# Reading a nanobody interface, side chain by side chain

The surface that this nanobody covers on its target, a DUF4313 domain-containing protein from Candidatus Borkfalkia, is built mostly from beta strands, with loops and a little helix alongside. It mixes acidic, basic and hydrophobic side chains.

Target sequence, possibly one domain of the protein: MISVRFFLKEGYPVSCELKDGENVFFGGVTAQGEFFCEKGVPYPEMMLRALVNKCMDGRIPVLFARDEWGVDLARFGFEREGGKYACPRERLRLPHDCEKAP

Starting nanobody: QVQLVETGGGLVQAGGSLRLSCAASGSTKDIFTTGWFRQAPGKEREFVATILRIVGATYYADSVKGRFTISRDNGKNMVYLQMHSLKPEDTAIYYCAARVWLPDRGGYSVLYWGQGTQVTVSS

Folding the sequences together gives this model.
Amino acid sequence: MISVRFFLKEGYPVSCELKDGENVFFGGVTAQGEFFCEKGVPYPEMMLRALVNKCMDGRIPVLFARDEWGVDLARFGFEREGGKYACPRERLRLPHDCEKAP
Amino acid sequence: QVQLVETGGGLVQAGGSLRLSCAASGSTKDIFTTGWFRQAPGKEREFVATILRIVGATYYADSVKGRFTISRDNGKNMVYLQMHSLKPEDTAIYYCAARVWLPDRGGYSVLYWGQGTQVTVSS
Repeated sequence: MISVRFFLKEGYPVSCELKDGENVFFGGVTAQGEFFCEKGVPYPEMMLRALVNKCMDGRIPVLFARDEWGVDLARFGFEREGGKYACPRERLRLPHDCEKAP
Repeated sequence: QVQLVETGGGLVQAGGSLRLSCAASGSTKDIFTTGWFRQAPGKEREFVATILRIVGATYYADSVKGRFTISRDNGKNMVYLQMHSLKPEDTAIYYCAARVWLPDRGGYSVLYWGQGTQVTVSS
């Protein structure tokens, strides 16, 4: 019953929702290249993988994220500076499934 | 709050070099990245280069790789863009931008912008 879908939202190059039963959580990438998600999203890596996949073929040259996704963003190609991350689009990667924690 | 002032723009012949400077003041320790964007007449503002304040990692647009170098001097709160092998298509207003992450939950970073400096490359 968990799904992620993309939708159009004015001012946001990438917008998605994660549906968990009756609960809906939003995330996306801002026009400034920043990954974000709602507080309390139950499967943040699922949403993150969807957003990263979309950006790999997108037009945003450098992506940014905060340490809020519950996963090691370096595995997705990000360079870490404190609780903050940056990644040029061409370095974005989707890690192999066997690299995920249990 | 962060204030940015660009200097070093001007007119240069194709193949020439120019160095842009960006002086930051205010809450400069809150800066995550500082970078350069440019906007040519009738075009959208485009990314040029960025540098992370602490670790110093650099990223460049494909159109400027190998020709432009971004650097910083944190002691002086300066970021520089050294431009070589300039082409007429590099003609634009160049903006310095500093990215600061807000402490609030669910928020976005704030970009502070300079006023811009004109770079004109004649053929």

Every structure and outcome here is computed, and none has been confirmed by experiment. Residues are numbered sequentially along each chain, without an antibody numbering scheme. Each round makes one or more replacements in the best design so far, called the template, and compares the variant with it.

## Round 1: Ala57 to Ser

Ala57 lies in the binder's CDR2 loop. The starting design cannot be placed reliably on the target, so the alanine has no contacts to describe.

The replacement is predicted to improve binding, and the variant becomes the template. Ser57 forms a hydrogen bond with the target's Glu79. Serine adds just a hydroxyl to alanine, and pairing it with a carboxylate plausibly helps settle the loop.

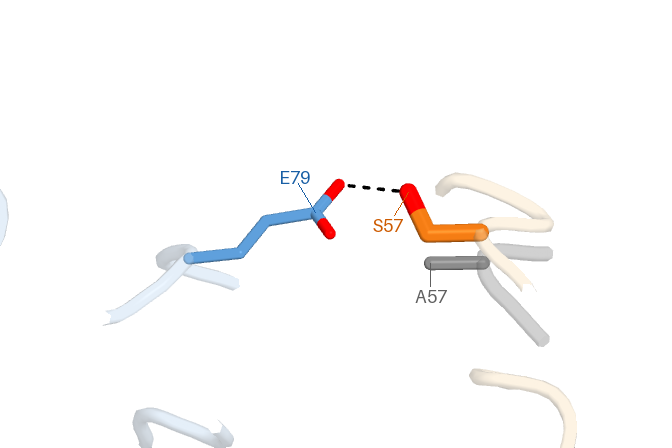
Ala57 to Ser near the target's Glu79, with the old side chain in gray, the new one in orange and target residues in blue. These views use one predicted model apiece and draw its polar contacts as dashes; only those that persist from model to model count as bonds in the text.

## Round 2: Arg99 to Lys

In CDR3, Arg99 makes a salt bridge with the target's Glu34, hydrogen bonds to the backbone of Gln32 and rests against Phe64.

Computed binding goes down sharply, and the template keeps its arginine. The lysine variant has no dependable pose. Positive charge alone seems insufficient: arginine's flat guanidinium can donate hydrogen bonds in several directions while lying against a ring, which lysine's amine does less well.

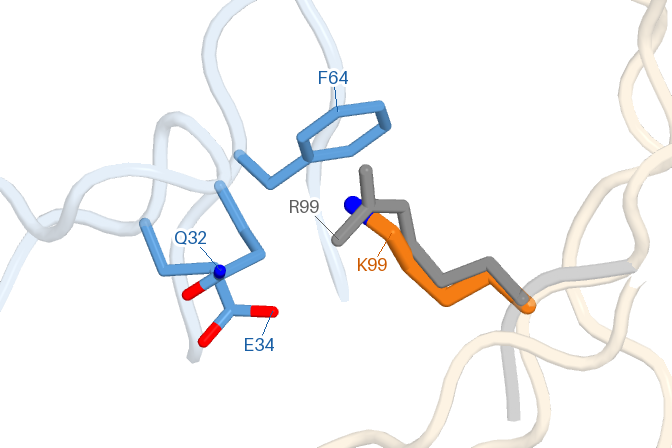
Arg99 to Lys, with the variant overlaid on the template's pose beside the target's Gln32, Glu34 and Phe64.

## Round 3: Tyr108 to Arg

Tyr108, also in CDR3, uses its backbone to hydrogen bond with the target's Glu34.

Predicted binding is about the same, so the template stands. Arg108 forms a hydrogen bond with the target's Tyr12, while the binder's Leu52 loses contact with Glu79. The gains and losses may simply cancel.

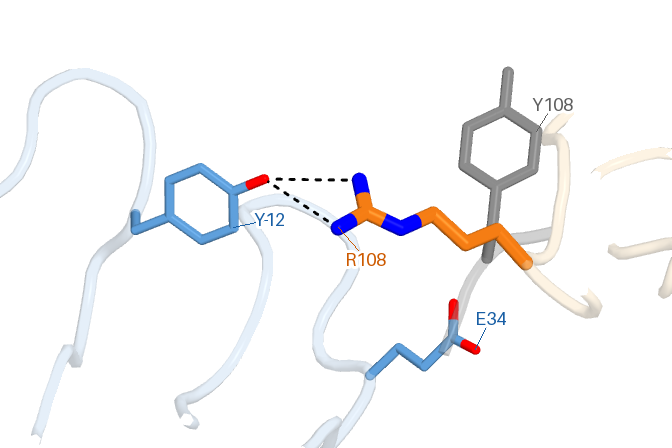
Tyr108 to Arg, shown with the target's Tyr12 and Glu34.

## Round 4: Ser109 to Lys

The neighboring CDR3 residue, Ser109, hydrogen bonds to the target's Glu34 through both its backbone and its side chain.

Lysine is predicted to impair binding severely and is discarded. The variant's position on the target becomes uncertain. A lysine facing a glutamate looks attractive, but it is probably too long to reproduce the serine's close hydrogen bonding.

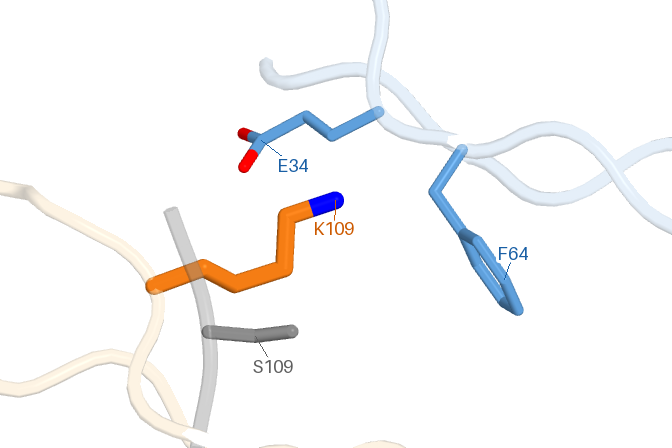
Ser109 to Lys, shown with the target's Glu34 and Phe64.

## Round 5: Phe32 to Ile

Phe32 in CDR1 nestles among the target's Phe64, Glu81, Lys84 and Tyr85.

With isoleucine, computed binding falls a long way, so Phe32 stays. No trustworthy arrangement of the complex emerges. Isoleucine is hydrophobic too, but its shorter, branched shape probably cannot cover the surface that a flat ring does.

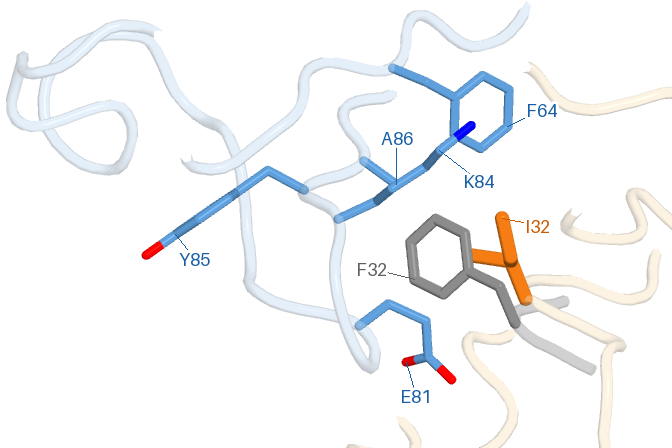
Phe32 to Ile among the target's Phe64, Glu81, Lys84, Tyr85 and Ala86.

## Round 6: Val55 to Lys

Val55 in CDR2 reaches the target through a hydrogen bond from its own backbone to Glu81.

Computed binding goes up, and Lys55 joins the template. The backbone bond survives, and the lysine also lies along the target's Glu79 and hydrogen bonds to the backbone of Arg80. Its extra reach likely explains the gain. Positive charge may also suit the nearby glutamates, although no salt bridge appears.

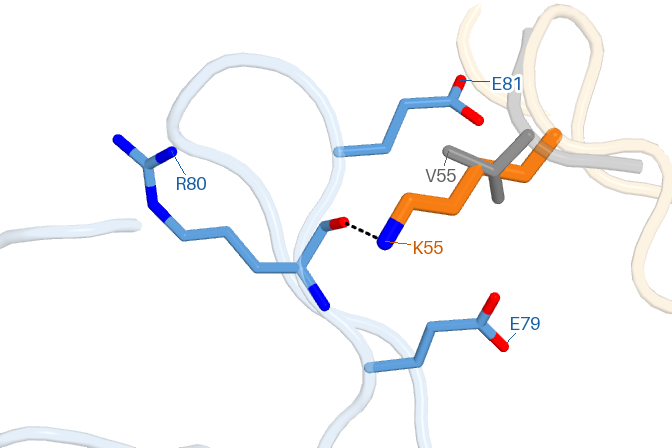
Val55 to Lys beside the target's Glu79, Arg80 and Glu81.

## Round 7: Arg53 to His

Arg53, another CDR2 residue, only grazes the target's Glu81.

The replacement leaves predicted binding essentially unchanged and is not carried forward. His53 brushes Glu81 just as lightly, and the binder's Leu52 picks up a contact with Ala86. This side chain appears to contribute little, despite the glutamate close by.

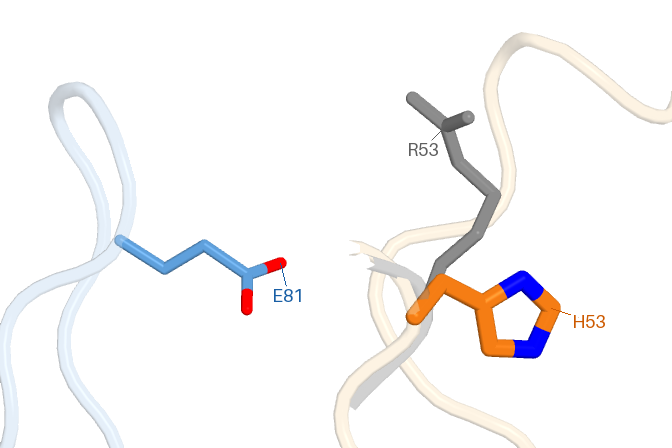
Arg53 to His next to the target's Glu81.

## Round 8: Leu52 to Tyr

Leu52 in CDR2 sits against the target's Glu79 and Glu81.

A large drop in computed binding follows, and the leucine is retained. The tyrosine variant cannot be positioned with confidence. One reasonable inference is that the space fits a leucine but is too tight for a longer, rigid ring.

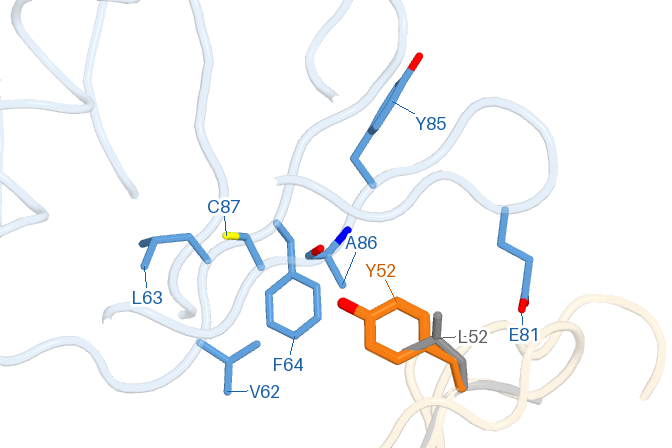
Leu52 to Tyr, overlaid on the template's pose, with the target's Val62, Leu63, Phe64, Glu81, Tyr85, Ala86 and Cys87.

## Round 9: Tyr108 to Glu

In the current template, the binder's Tyr108 leans on the target's Thr30 and Phe36.

Computed binding hardly moves, and the template stays as it is. Glu108 makes no lasting contact with the target. Since giving up the ring has so little effect, the tyrosine's contacts are probably worth little.

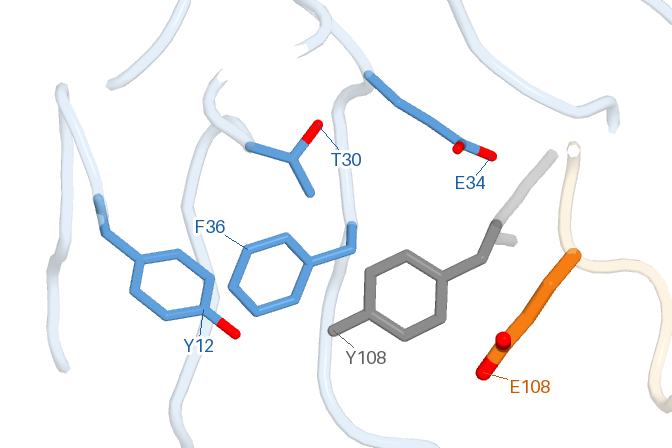
Tyr108 to Glu, shown with the target's Tyr12, Thr30, Glu34 and Phe36.

## Round 10: Thr33 to Ser and Ser57 to Tyr

Thr33 in CDR1 makes glancing contact with the target's Phe64, while Ser57 in CDR2 hydrogen bonds to Glu79.

Together the replacements are predicted to impair binding greatly, and neither is kept. The complex no longer has a reliable pose. Tyrosine would carry its hydroxyl much farther out than serine, which could break the bond to Glu79, but the loss of Thr33's methyl group may matter too. This round cannot separate them.

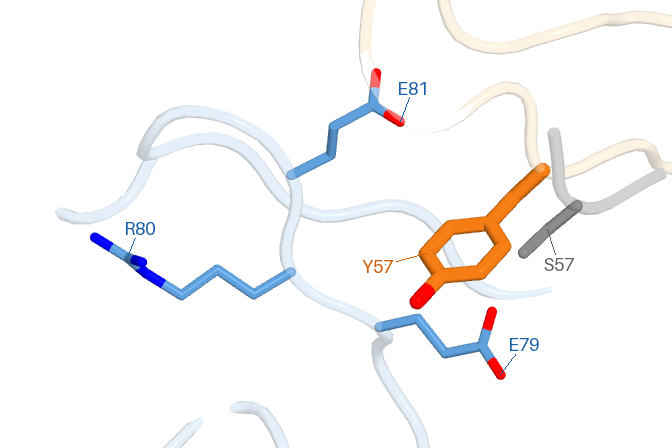
Ser57 to Tyr beside the target's Glu79, Arg80 and Glu81.

## Round 11: Ser109 to Lys

This replacement returns in a template that now carries Lys55. Ser109 still hydrogen bonds to the target's Glu34 through backbone and hydroxyl.

Computed binding goes down, though less steeply than in round 4, and the serine remains. This time the variant can be placed: Lys109 touches Glu34, but the hydrogen bonds are gone and no salt bridge replaces them. Both rounds suggest that geometry matters more here than opposite charge.

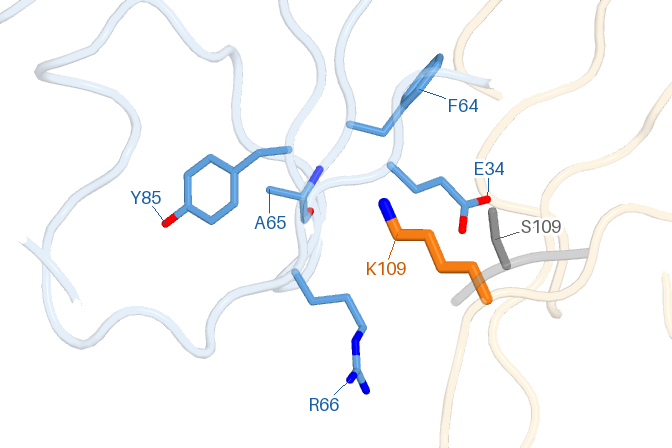
Ser109 to Lys with the target's Glu34, Phe64, Ala65, Arg66 and Tyr85.

## Round 12: Phe32 to Leu and Tyr108 to Asn

The binder's Phe32 contacts the target's Phe64, Glu81, Lys84, Tyr85 and Ala86. Its Tyr108 lies against Thr30 and Phe36.

The pair sends computed binding far down and is dropped. No convincing pose is found. Losing Phe32 is the likelier cause, given the result with isoleucine and the tolerance of position 108 for arginine and glutamate, but neither replacement is tested alone.

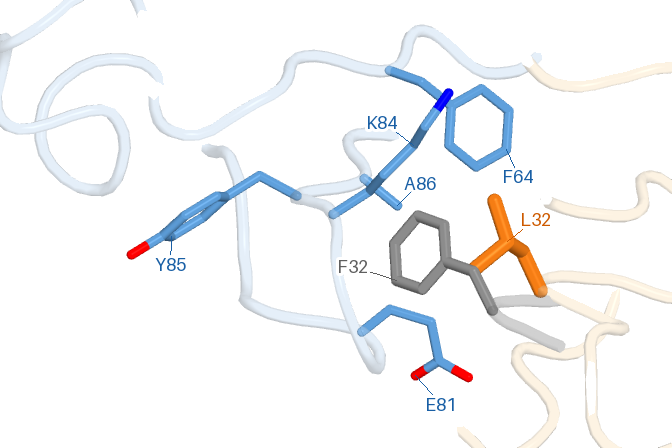
Phe32 to Leu among the target's Phe64, Glu81, Lys84, Tyr85 and Ala86.

## Round 13: Tyr59 to Leu

Tyr59 in CDR2 covers the target's Val62, Ala86 and Pro88 and hydrogen bonds to Glu79.

Leucine is predicted to impair binding badly, so the template is unchanged. The variant's placement is unreliable. Leucine retains hydrophobic character but lacks both the ring and the hydroxyl, and either loss could be responsible.

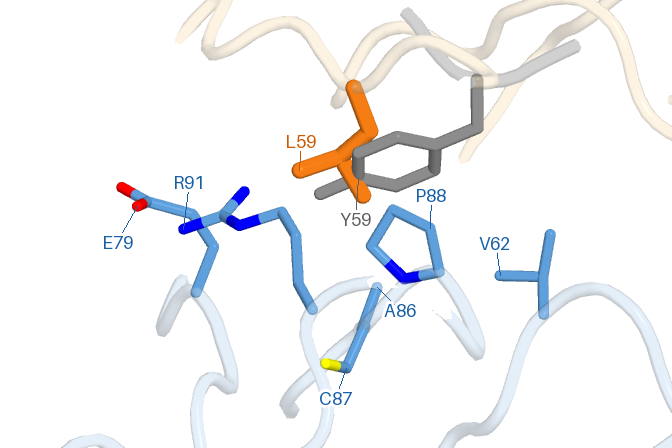
Tyr59 to Leu with the target's Val62, Glu79, Ala86, Cys87, Pro88 and Arg91.

## Round 14: Tyr108 to His

The template still has Tyr108 in CDR3, resting on the target's Thr30 and Phe36.

Histidine is predicted to improve binding and enters the template. His108 contacts Glu34 and Phe36, and the binder's Trp101 gains a contact with Phe64. A smaller, polar ring may suit this partly acidic, partly aromatic spot and let CDR3 settle. That could explain why histidine helps where arginine and glutamate make little difference.

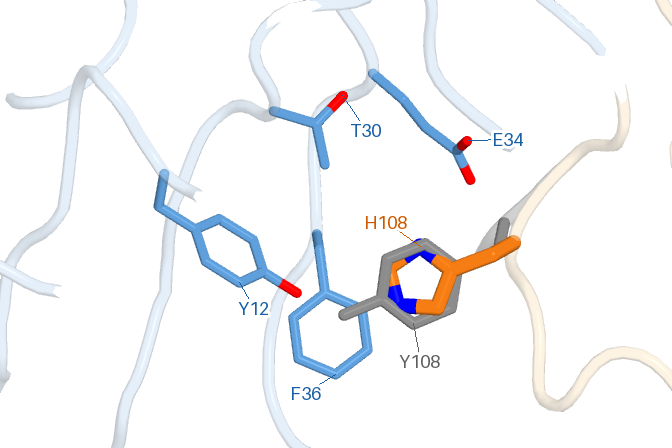
Tyr108 to His, shown with the target's Tyr12, Thr30, Glu34 and Phe36.

## Round 15: Tyr59 to Thr

The binder's Tyr59 continues to span the target's Val62, Ala86 and Pro88, with its hydrogen bond to Glu79 intact.

Computed binding goes down by a wide margin, and tyrosine is kept. Thr59 touches Val62 and Pro88 but misses Ala86 and Glu79. The binder's His108 also loses its contacts with Glu34 and Phe36. A hydroxyl on so short a side chain apparently cannot reach the glutamate, and the disturbance seems to spread across the interface.

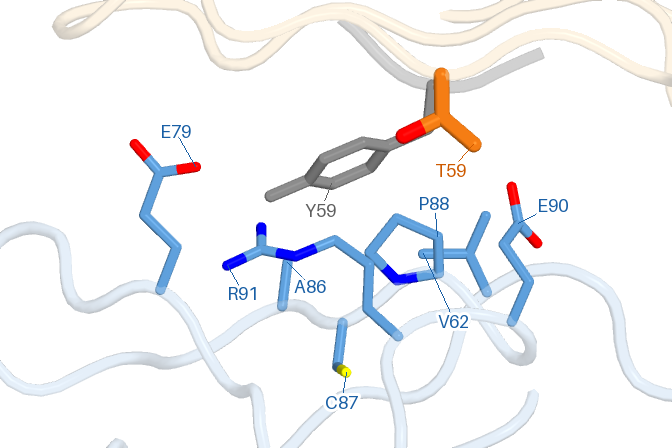
Tyr59 to Thr with the target's Val62, Glu79, Ala86, Cys87, Pro88, Glu90 and Arg91.

## Round 16: Gly107 to Asp

Gly107 in CDR3 makes a backbone hydrogen bond to the target's Arg66.

There is no real change in predicted binding, and the aspartate is not adopted. Asp107 ends up near the target's Glu68, which has the same charge, and the bond to Arg66 is no longer seen. These contacts do not explain the neutral result, though the position evidently has room for a side chain.

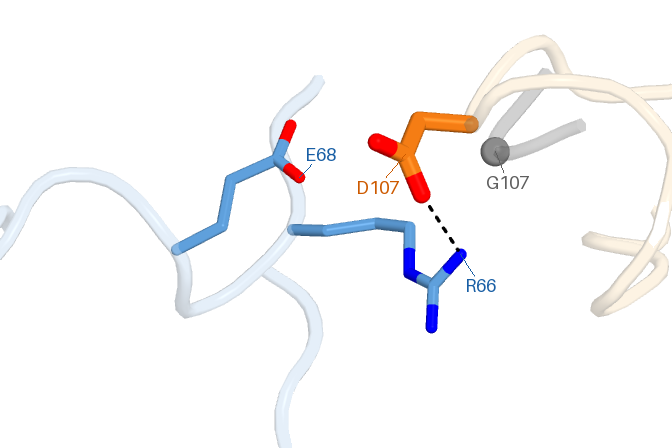
Gly107 to Asp near the target's Arg66 and Glu68.

## Round 17: Tyr59 to Lys

Here again the old residue is Tyr59, which lies over the target's Val62, Ala86 and Pro88 and bonds to Glu79.

Predicted binding suffers heavily with lysine, leaving the template as before. The variant has no well-defined pose. Lysine could in principle pair with Glu79, but a flexible, charged chain is a poor cover for a hydrophobic patch. Taken with leucine and threonine, this suggests that the site favors tyrosine's combination of ring and distant hydroxyl.

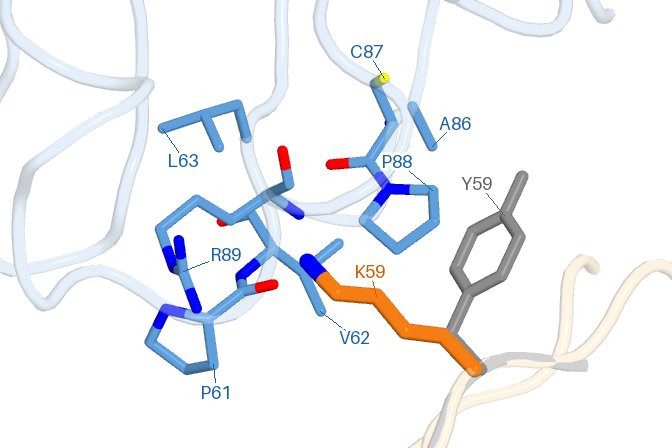
Tyr59 to Lys, overlaid on the template's pose, with the target's Pro61, Val62, Leu63, Ala86, Cys87, Pro88 and Arg89.

## Round 18: Trp101 to Phe and Gly107 to Lys

Both positions are in CDR3. Trp101 hydrogen bonds to the target's Glu34 and presses against Glu34, Phe64, Arg66 and Lys84. Gly107 has its backbone bond to Arg66.

Computed binding goes up, and the template takes both replacements. Phe101 sits against Ala65, Arg66 and Lys84, giving up Glu34 and Phe64, while Lys107 preserves the backbone bond. The backbones of the binder's Leu102 and Asp104 now also hydrogen bond to Arg66, and His108 touches Thr30. The loop may fit more closely around Arg66, but neither replacement can be credited separately.

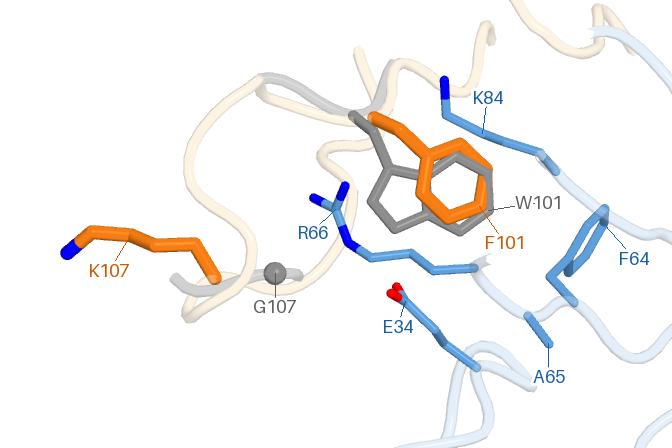
Trp101 to Phe and Gly107 to Lys, with the target's Glu34, Phe64, Ala65, Arg66 and Lys84.

## The resulting design

The best design is the round 18 template, which carries Lys55, Ser57, Phe101, Lys107 and His108. Its predicted binding is far better than that of the start, and its interface is modelled with confidence.

Final nanobody: QVQLVETGGGLVQAGGSLRLSCAASGSTKDIFTTGWFRQAPGKEREFVATILRIKGSTYYADSVKGRFTISRDNGKNMVYLQMHSLKPEDTAIYYCAARVFLPDRGKHSVLYWGQGTQVTVSS

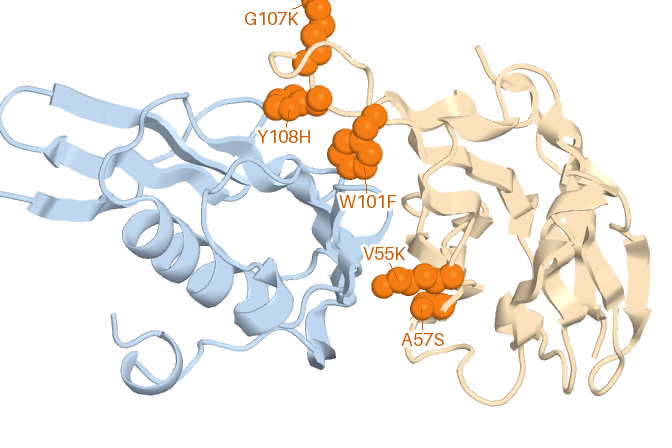
The final complex, with the target in pale blue, the binder in pale orange and side chains that differ from the start as orange spheres.

## What this target wants from a binder

The predictions favor aromatic rings at binder positions 32 and 59: phenylalanine against the target's Phe64 and Tyr85, and tyrosine across Val62, Ala86 and Pro88 with its hydroxyl at Glu79. Along the target's Glu79 to Glu81 stretch, they favor a compact leucine at 52, a long lysine at 55 and a small hydrogen-bonding serine at 57.

In CDR3, they favor arginine at 99, against the target's Gln32 and Phe64, and serine at 109, bonded to Glu34. Histidine is preferred at the otherwise tolerant position 108, where it finally meets Tyr12, Thr30 and Phe36. Phe101 and Lys107 are supported as a pair, in a loop whose backbone engages the target's Arg66.

The changes to avoid, by these predictions, are removing the ring at 32 or 59, enlarging Leu52 to tyrosine, and putting lysine at 99 or 109 just because a glutamate is near. On this surface, shape and hydrogen-bond geometry appear to be better guides than charge alone.